# A nanobody against a Leptospira PilZ domain-containing protein

The nanobody covers a mixed surface on a PilZ domain-containing protein from Leptospira: hydrophobic strand residues, a helix bearing charged side chains, and neighboring loops. All structures and outcomes here are computed, so each shift in binding is a prediction, not a measurement.

Target sequence: MRERRQSERIYSEELCKFKVIIRSSTSVFNGFIMNISDIGVAVVSTIQSEDNIIVGEVISGQIQFPDSWDKLKFDGVIARKDYVSNDDCDSLILGIKFSNRITLPPNILKLALFVGGR

Starting nanobody: QVQLVESGGGLAKPGGSLRLSCVATGTTGTIVGMGWYRQAPGKDRELVAEILSGGSTNYADSVKGRFTISRDDAKNAVYLQMSDLKSEDTAVYYCNIVIIKIRGGIPLVSQYWGQGTRVTVSS

Co-folded model of the target and the binder:
Amino acid sequence: MRERRQSERIYSEELCKFKVIIRSSTSVFNGFIMNISDIGVAVVSTIQSEDNIIVGEVISGQIQFPDSWDKLKFDGVIARKDYVSNDDCDSLILGIKFSNRITLPPNILKLALFVGGR
Amino acid sequence: QVQLVESGGGLAKPGGSLRLSCVATGTTGTIVGMGWYRQAPGKDRELVAEILSGGSTNYADSVKGRFTISRDDAKNAVYLQMSDLKSEDTAVYYCNIVIIKIRGGIPLVSQYWGQGTRVTVSS
């Protein structure tokens, strides 16, 4: 009954080493993975002066691995846009829903072995 | 504080070579990417090459096969070997470093830029 288990998000500090490039009709967004599942990804970046990406926008993107030149390409929709700030930094977070379920590569899947619910 | 020291720019003839260097000091957090951008007069700044923490690289199509990026993690240094230089490579080249810090489980991203080093390619 619970379909969400196949879509559970992976959280790991190592994910920040994976670069994400997102292209919209008006801009290119560069960031790093905050968390990921086979149906979506959360991406964090610096706040840019040309922040014109909007929720509902159709995008294409790619995830570049830190230790290989393989890339994971995807299409998706901007589902969420949040700003996060603290004393030192301001960051933009984009939530992306993939147009199709993707196959997560082994170097990402292995990070799920550190689920806090042991 | 983070400081980036660039060197190696200058004048070259077409077909020549230059090597750019950038050393980062005062860094805190994880350097997730290092790279070079360039800006020609009247044009937008563009990525030339970057190298990620695990060694994977990205190059602009216009420099593939001619430029090679490398890093020295012990020195927090990034290098750009430029070969077979062309007049269209004339620009100010900027070192770029991307750092991520984890605060309360949240990754926060910072970028740092060098002051730029000029590369001029002319016959």
């Amino acid at each position: 009954m619970r379909e969400r288990r196949q879509s559970e998000r992976i959280y790991s500090e190592e994910l920040c080493k994976f670069k994400v490039i997102i292209r919209s009709s008006t801009s290119v967004f560069n960031g790093f993975i905050m968390n990921i599942s086979d149906i979506g990804v959360a991406v964090v970046s610096t706040i840019q002066s040309e922040d014109n990406i909007i929720v509902g926008e159709v995008i294409s993107g790619q995830i570049q691995f830190p230790d290989s030149w393989d890339k994971l390409k995807f299409d998706g929709v901007i589902a969420r846009k949040d700003y996060v700030s603290n004393d030192d930094c301001d960051s933009l977070i984009l939530g992306i829903k993939f147009s199709n379920r993707i196959t997560l590569p082994p170097n990402i899947l292995k990070l799920a072995l550190f689920v806090g619910g042991r | 504080q983070v400081q980036l020291v660039e060197s190696g720019g200058g004048l070259a003839k077409p077909g020549g070579s230059l090597r750019l260097s950038c050393v980062a000091t005062g860094t805190t957090g994880t350097i997730v990417g290092m790279g070079w951008y360039r800006q020609a007069p009247g044009k937008d700044r563009e990525l030339v090459a970057e190298i990620l923490s695990g060694g994977s690289t990205n190059y602009a199509d216009s420099v593939k096969g001619r430029f090679t990026i490398s890093r020295d993690d012990a020195k927090n240094a990034v290098y750009l070997q430029m070969s077979d230089l062309k007049s269209e490579d004339t620009a100010v080249y900027y070192c770029n470093i991307v750092i991520i810090k984890i605060r309360g489980g949240i990754p926060l991203v910072s970028q740092y830029w060098g002051q730029g080093t000029r590369v001029t390619v002319s016959s």

Numbering is sequential along each chain and follows no antibody scheme. Changed residues belong to the binder, and the partners they touch belong to the target. Each trial is built on and compared with the reference, the best design so far.

## G55→W and V109→A

G55 in CDR2 makes a backbone hydrogen bond with target P66. V109 in CDR3 rests on V44, S45 and T46, its backbone bonding to S91. The pair is predicted to bind far better and becomes the reference.

Both bonds survive. W55 spreads over D67, S68 and W69, while A109 gives up V44. Covering the loop with a broad ring probably helps, though this trial cannot divide the credit.

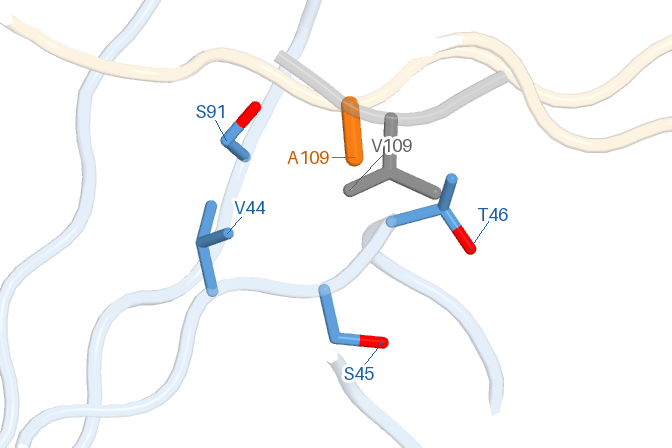
V109→A beside target V44, S45, T46 and S91, with the old side chain gray, the new one orange and target residues blue. Here and below, any dashes link polar atoms that lie close in one sampled model; some don't hold up in repeat predictions, and the text doesn't count them.

## G54→A

G54 in CDR2 only grazes target P66 and D67. The calculation strongly disfavors alanine. A54 brushes W69, binder L52 loses Q64 and P66, and binder S53 moves from K17 to P66. The turn may need glycine's backbone freedom to position its neighbors.

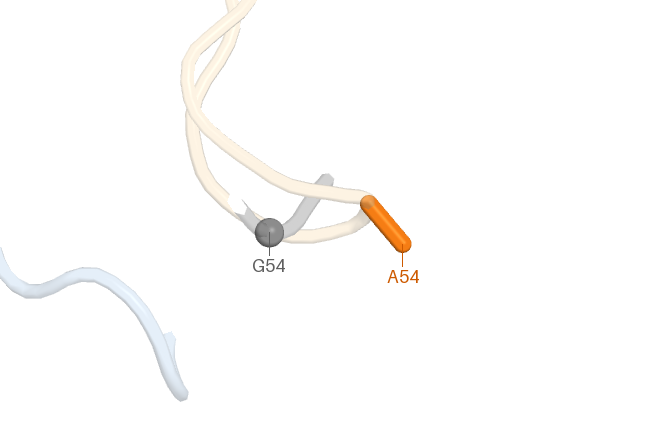
G54→A, with the old binder laid onto the new pose and no target residue close enough to draw.

## S53→F and L108→H

S53 in CDR2 touches target K17, and L108 in CDR3 lies against V84, N86 and C89. The changes are predicted to be very harmful. No reliable pose emerges, so crowding at 53 and lost hydrophobic packing at 108 are only possibilities.

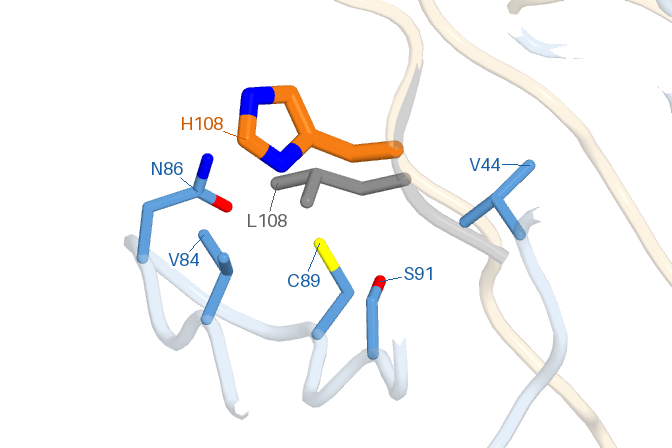
L108→H with target V44, V84, N86, C89 and S91.

## L108→I

Here L108, on target V84, N86 and C89, changes alone. The modelled interaction gets weaker. The pose shifts, bringing I108 to E13 and C16 on the helix. Since isoleucine is also hydrophobic, leucine's shape seems to matter.

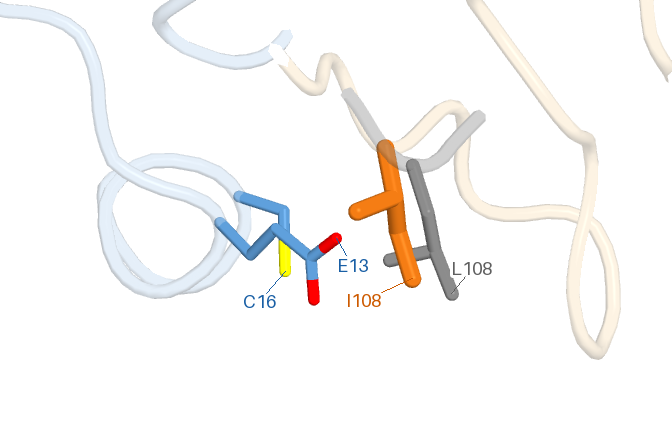
L108→I near target E13 and C16, with the old binder laid onto the new pose.

## S56→E and S110→D

S56 in CDR2 hydrogen-bonds to target Q64 and the backbone of F65 and P66, while S110 in CDR3 skims T46 and C89. This variant is predicted to bind far worse. In a different pose, E56 forms salt bridges with R9 and R80, and D110 sits near the like-charged E13. The bridges apparently cannot replace the original hydrogen-bond network.

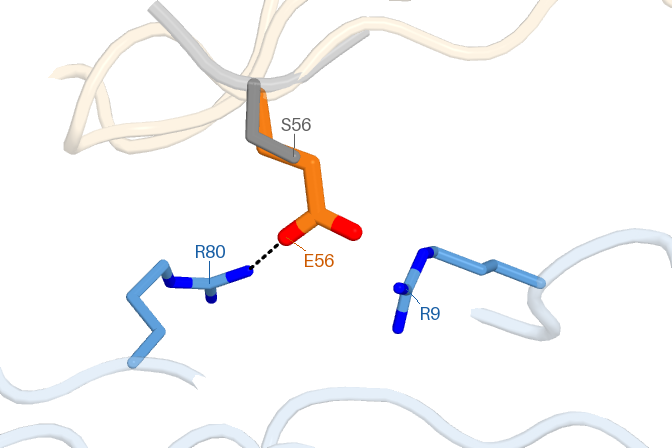
S56→E near target R9 and R80, with the old binder laid onto the new pose.

## I100→D and R103→N

In CDR3, I100 leans on target C16, and R103 hardly reaches N86. The prediction is strongly deleterious, and the binder cannot be placed with confidence. Burying a charge against a hydrophobic patch is a plausible cause, though neither change is tested alone.

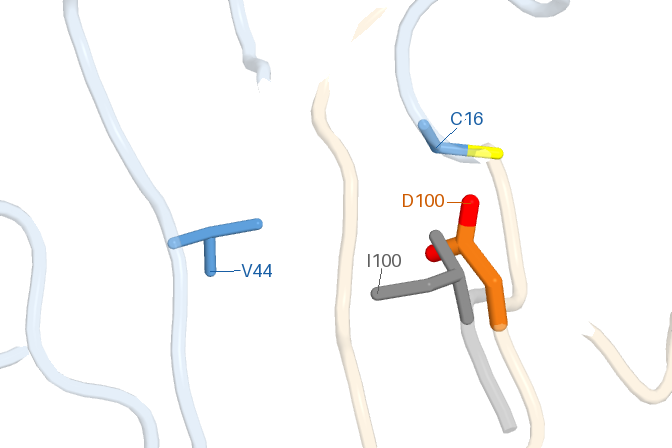
I100→D near target C16 and V44, with the variant laid onto the earlier design's pose.

## E50→L and P107→I

E50 in CDR2 forms a salt bridge with target K19, and P107 in CDR3 sits on M34 and V44. The pair is heavily disfavored by the calculation, which settles on no dependable arrangement. Losing the charge pair, proline's rigidity or both could be responsible.

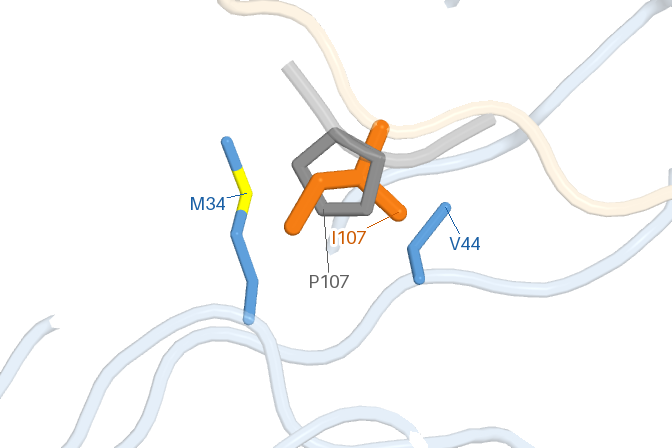
P107→I near target M34 and V44, with the variant laid onto the earlier design's pose.

## W55→V and I99→T

W55 covers target D67, S68 and W69, whereas I99 in CDR3 has no lasting contact. Predicted binding worsens. V55 keeps the backbone bond to P66 but covers only D67, and T99 still has no steady partner. This suggests that the large ring is useful, although T99 could act indirectly.

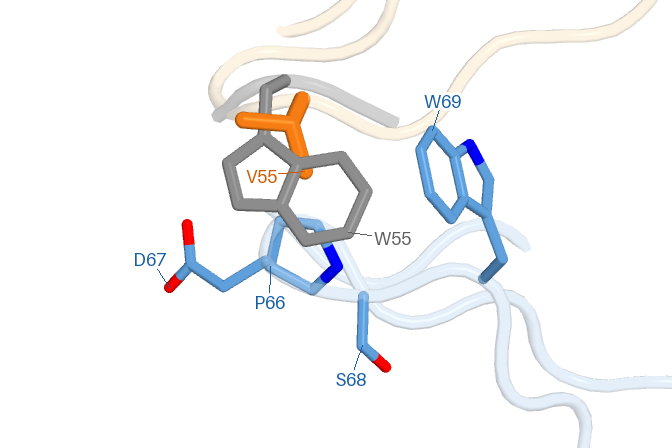
W55→V beside target P66, D67, S68 and W69.

## I102→H

I102 in CDR3 touches E13 on the target helix. Histidine is predicted to be helpful and joins the reference. H102 reaches both E13 and C16, and binder T30 picks up K17. A flat, polar ring may suit this partly charged surface.

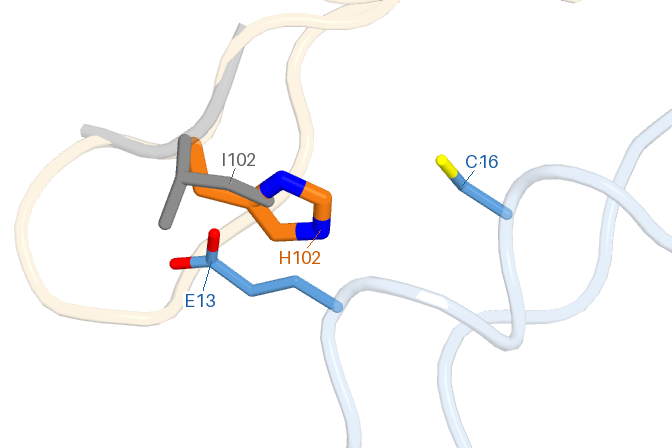
I102→H beside target E13 and C16.

## S53→E

S53 lies against target K17. With glutamate, the modelled interaction weakens. E53 keeps that contact and adds a salt bridge to K17, so the contacts do not explain the result. Exposed charge pairs often fail to repay the cost of shedding water.

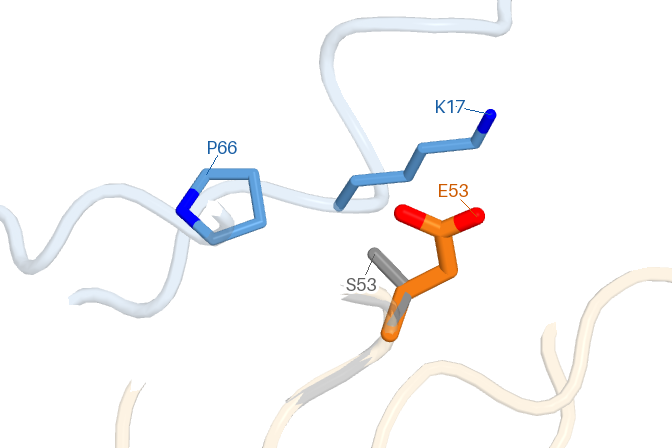
S53→E beside target K17 and P66.

## S56→T and H102→F

S56 bonds to target Q64, F65 and P66, and H102 rests on E13 and C16. The pair is predicted to be about neutral, so the reference stays. T56 loses Q64 but bonds to the S68 backbone and touches W69, while F102 keeps both helix partners. A small hydroxyl side chain and a ring seem to preserve the essentials.

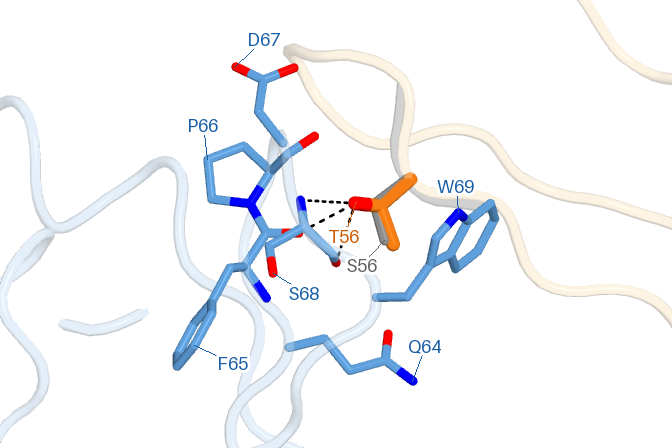
S56→T beside target residues Q64 through W69.

## S110→Y

S110 makes only glancing contact with target T46 and C89. Tyrosine is predicted to be harmless but no better, and is not kept. Y110 hydrogen-bonds to N86 and D88 and leans on C89. Binder I100 loses F32, which may offset these gains.

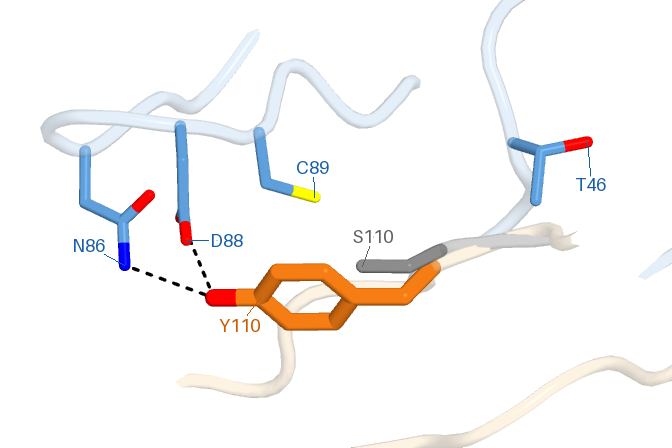
S110→Y beside target T46, N86, D88 and C89.

## A109→T and S110→W

A109 fits against target S45 and T46, with S110 at the edge of T46 and C89. The modelled interaction gets much weaker. T109 reaches V44 and adds hydrogen bonds to S45, T46 and S91, while W110 engages D88 and C89. These richer contacts leave the loss unexplained, though two adjacent larger residues might strain CDR3.

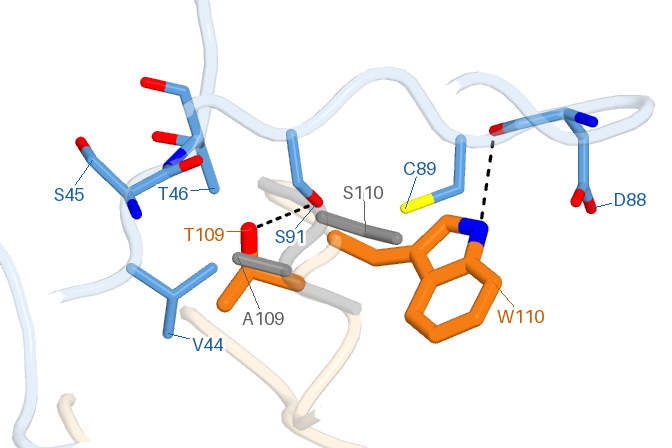
A109→T and S110→W among target V44, S45, T46, D88, C89 and S91.

## I100→V and A109→L

I100 contacts target C16 and F32, and A109 contacts S45 and T46. The calculation disfavors this combination. V100 loses F32, while L109 extends to F32 and V44. Bulk at 109 may be a poor substitute for packing from 100, but the two effects are not separated.

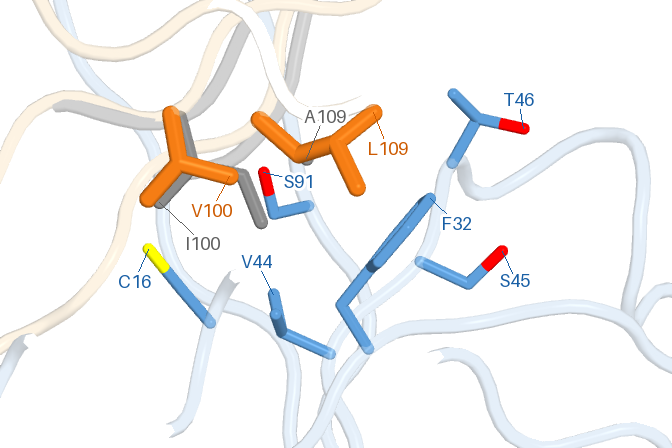
A109→L and I100→V among target C16, F32, V44, S45, T46 and S91.

## W55→H and S110→H

W55 spans target D67 to W69 and hydrogen-bonds to P66 and D67, while S110 brushes T46 and C89. Together the changes are predicted to be harmful. H55 retains only the backbone bond to P66, and H110 settles on C89. As with valine at 55, reduced loop coverage is the likely cost.

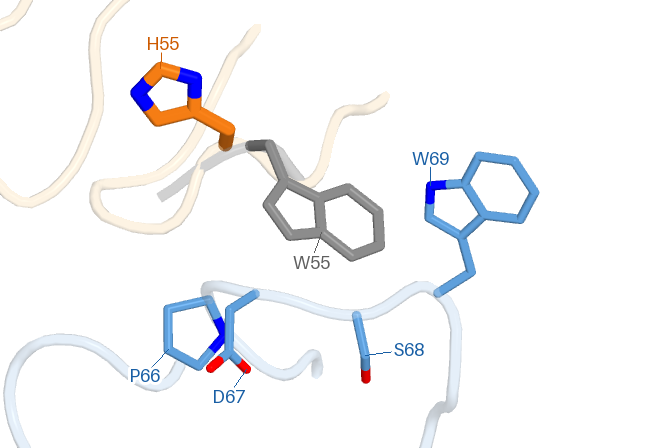
W55→H beside target P66, D67, S68 and W69.

## G33→L and R103→F

G33 in CDR1 has no steady partner, and R103 just reaches target N86. The calculation favors the pair, and both enter the reference. L33 meets F32, and F103 lies across N86, D87 and C89. Binder K101 gains a salt bridge with D88 and binder L108 gains C89 and S91, although binder T30 loses K17. Either new hydrophobic side chain, or both, could supply the benefit.

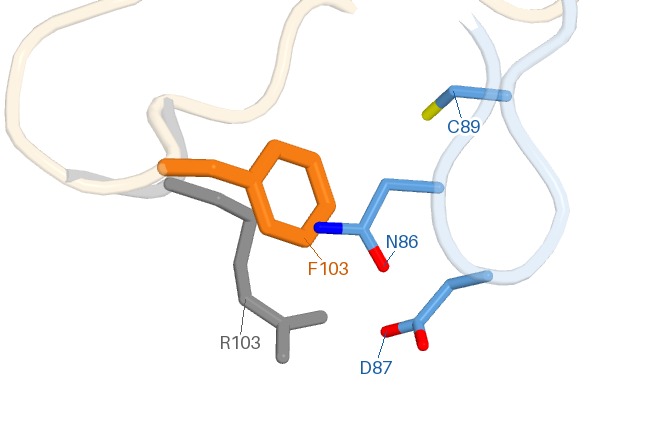
R103→F beside target N86, D87 and C89.

## P107→L and L108→D

P107 rests on target M34 and V44, and L108 on V84, N86, C89 and S91. Predicted binding is far worse, with no trustworthy pose. A looser loop and a charge in place of leucine's packing are both plausible causes.

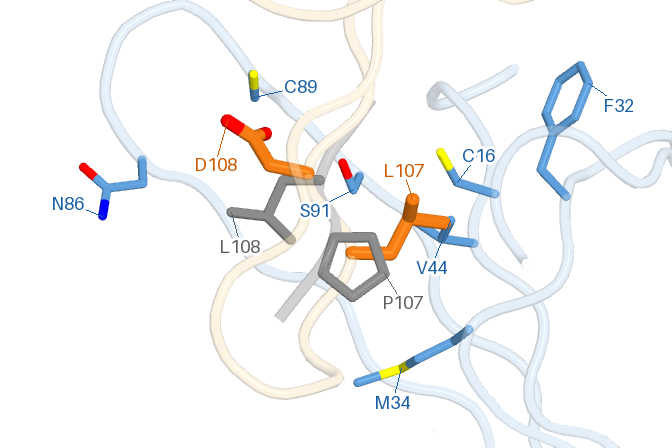
L108→D and P107→L near target residues including M34, V44, N86 and C89, with the variant laid onto the earlier design's pose.

## S56→L and I100→F

S56 hydrogen-bonds to target Q64, F65 and P66, while I100 sits on C16 and F32. The changes are predicted to be highly deleterious. L56 touches Q64, P66 and W69 but keeps only the backbone bond to P66. F100 adds V44, while binder L52, H102 and L108 lose Q64, C16 and N86, respectively. The missing hydroxyl, the extra bulk or both may unsettle the interface.

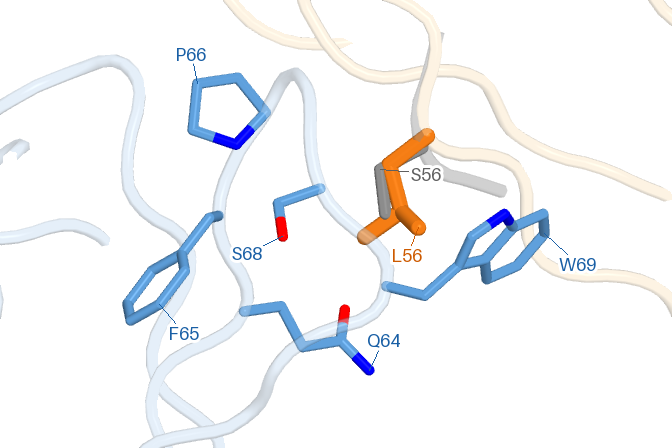
S56→L beside target Q64, F65, P66, S68 and W69.

## G33→L, G55→W, I102→H, R103→F and V109→A together

The best design carries these changes. It is predicted to bind far better than the start, with a confidently modelled interface.

Final nanobody: QVQLVESGGGLAKPGGSLRLSCVATGTTGTIVLMGWYRQAPGKDRELVAEILSGWSTNYADSVKGRFTISRDDAKNAVYLQMSDLKSEDTAVYYCNIVIIKHFGGIPLASQYWGQGTRVTVSS

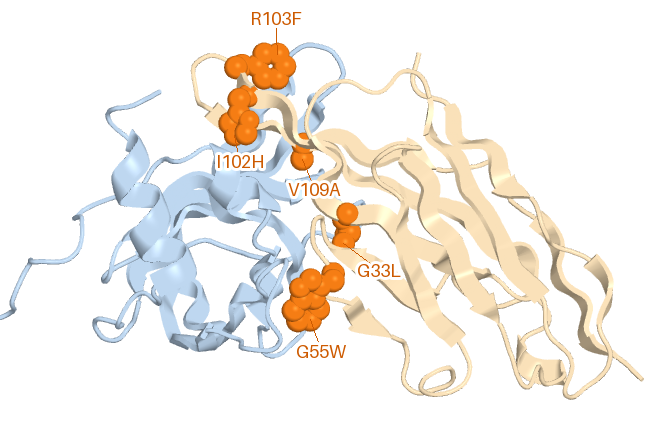
The whole final complex, with the target pale blue, the binder pale orange and side chains that differ from the start as orange spheres.

In the binder's CDR2, the predictions favor tryptophan at 55 over the target's D67–W69 loop, glycine at 54, and a small hydroxyl side chain at 56 for bonding to the target backbone. The best design also keeps binder E50 paired with target K19.

In CDR3, they favor isoleucine at 100 on target C16 and F32, a ring at 102 against the helix, proline at 107 on M34 and V44, leucine at 108 beside V84, and a small residue at 109. Binder L33 on target F32 and binder F103 on the N86–C89 loop are favored as a pair. Many of these preferences rest on paired changes and remain tentative.

The calculation disfavors every variant that adds an acidic residue, at binder positions 53, 56, 100, 108 or 110, and every one that shrinks W55, replaces P107 or enlarges A109. Extra contacts alone do not ensure better predicted binding: the favored changes extend the packing while leaving the main anchors in place.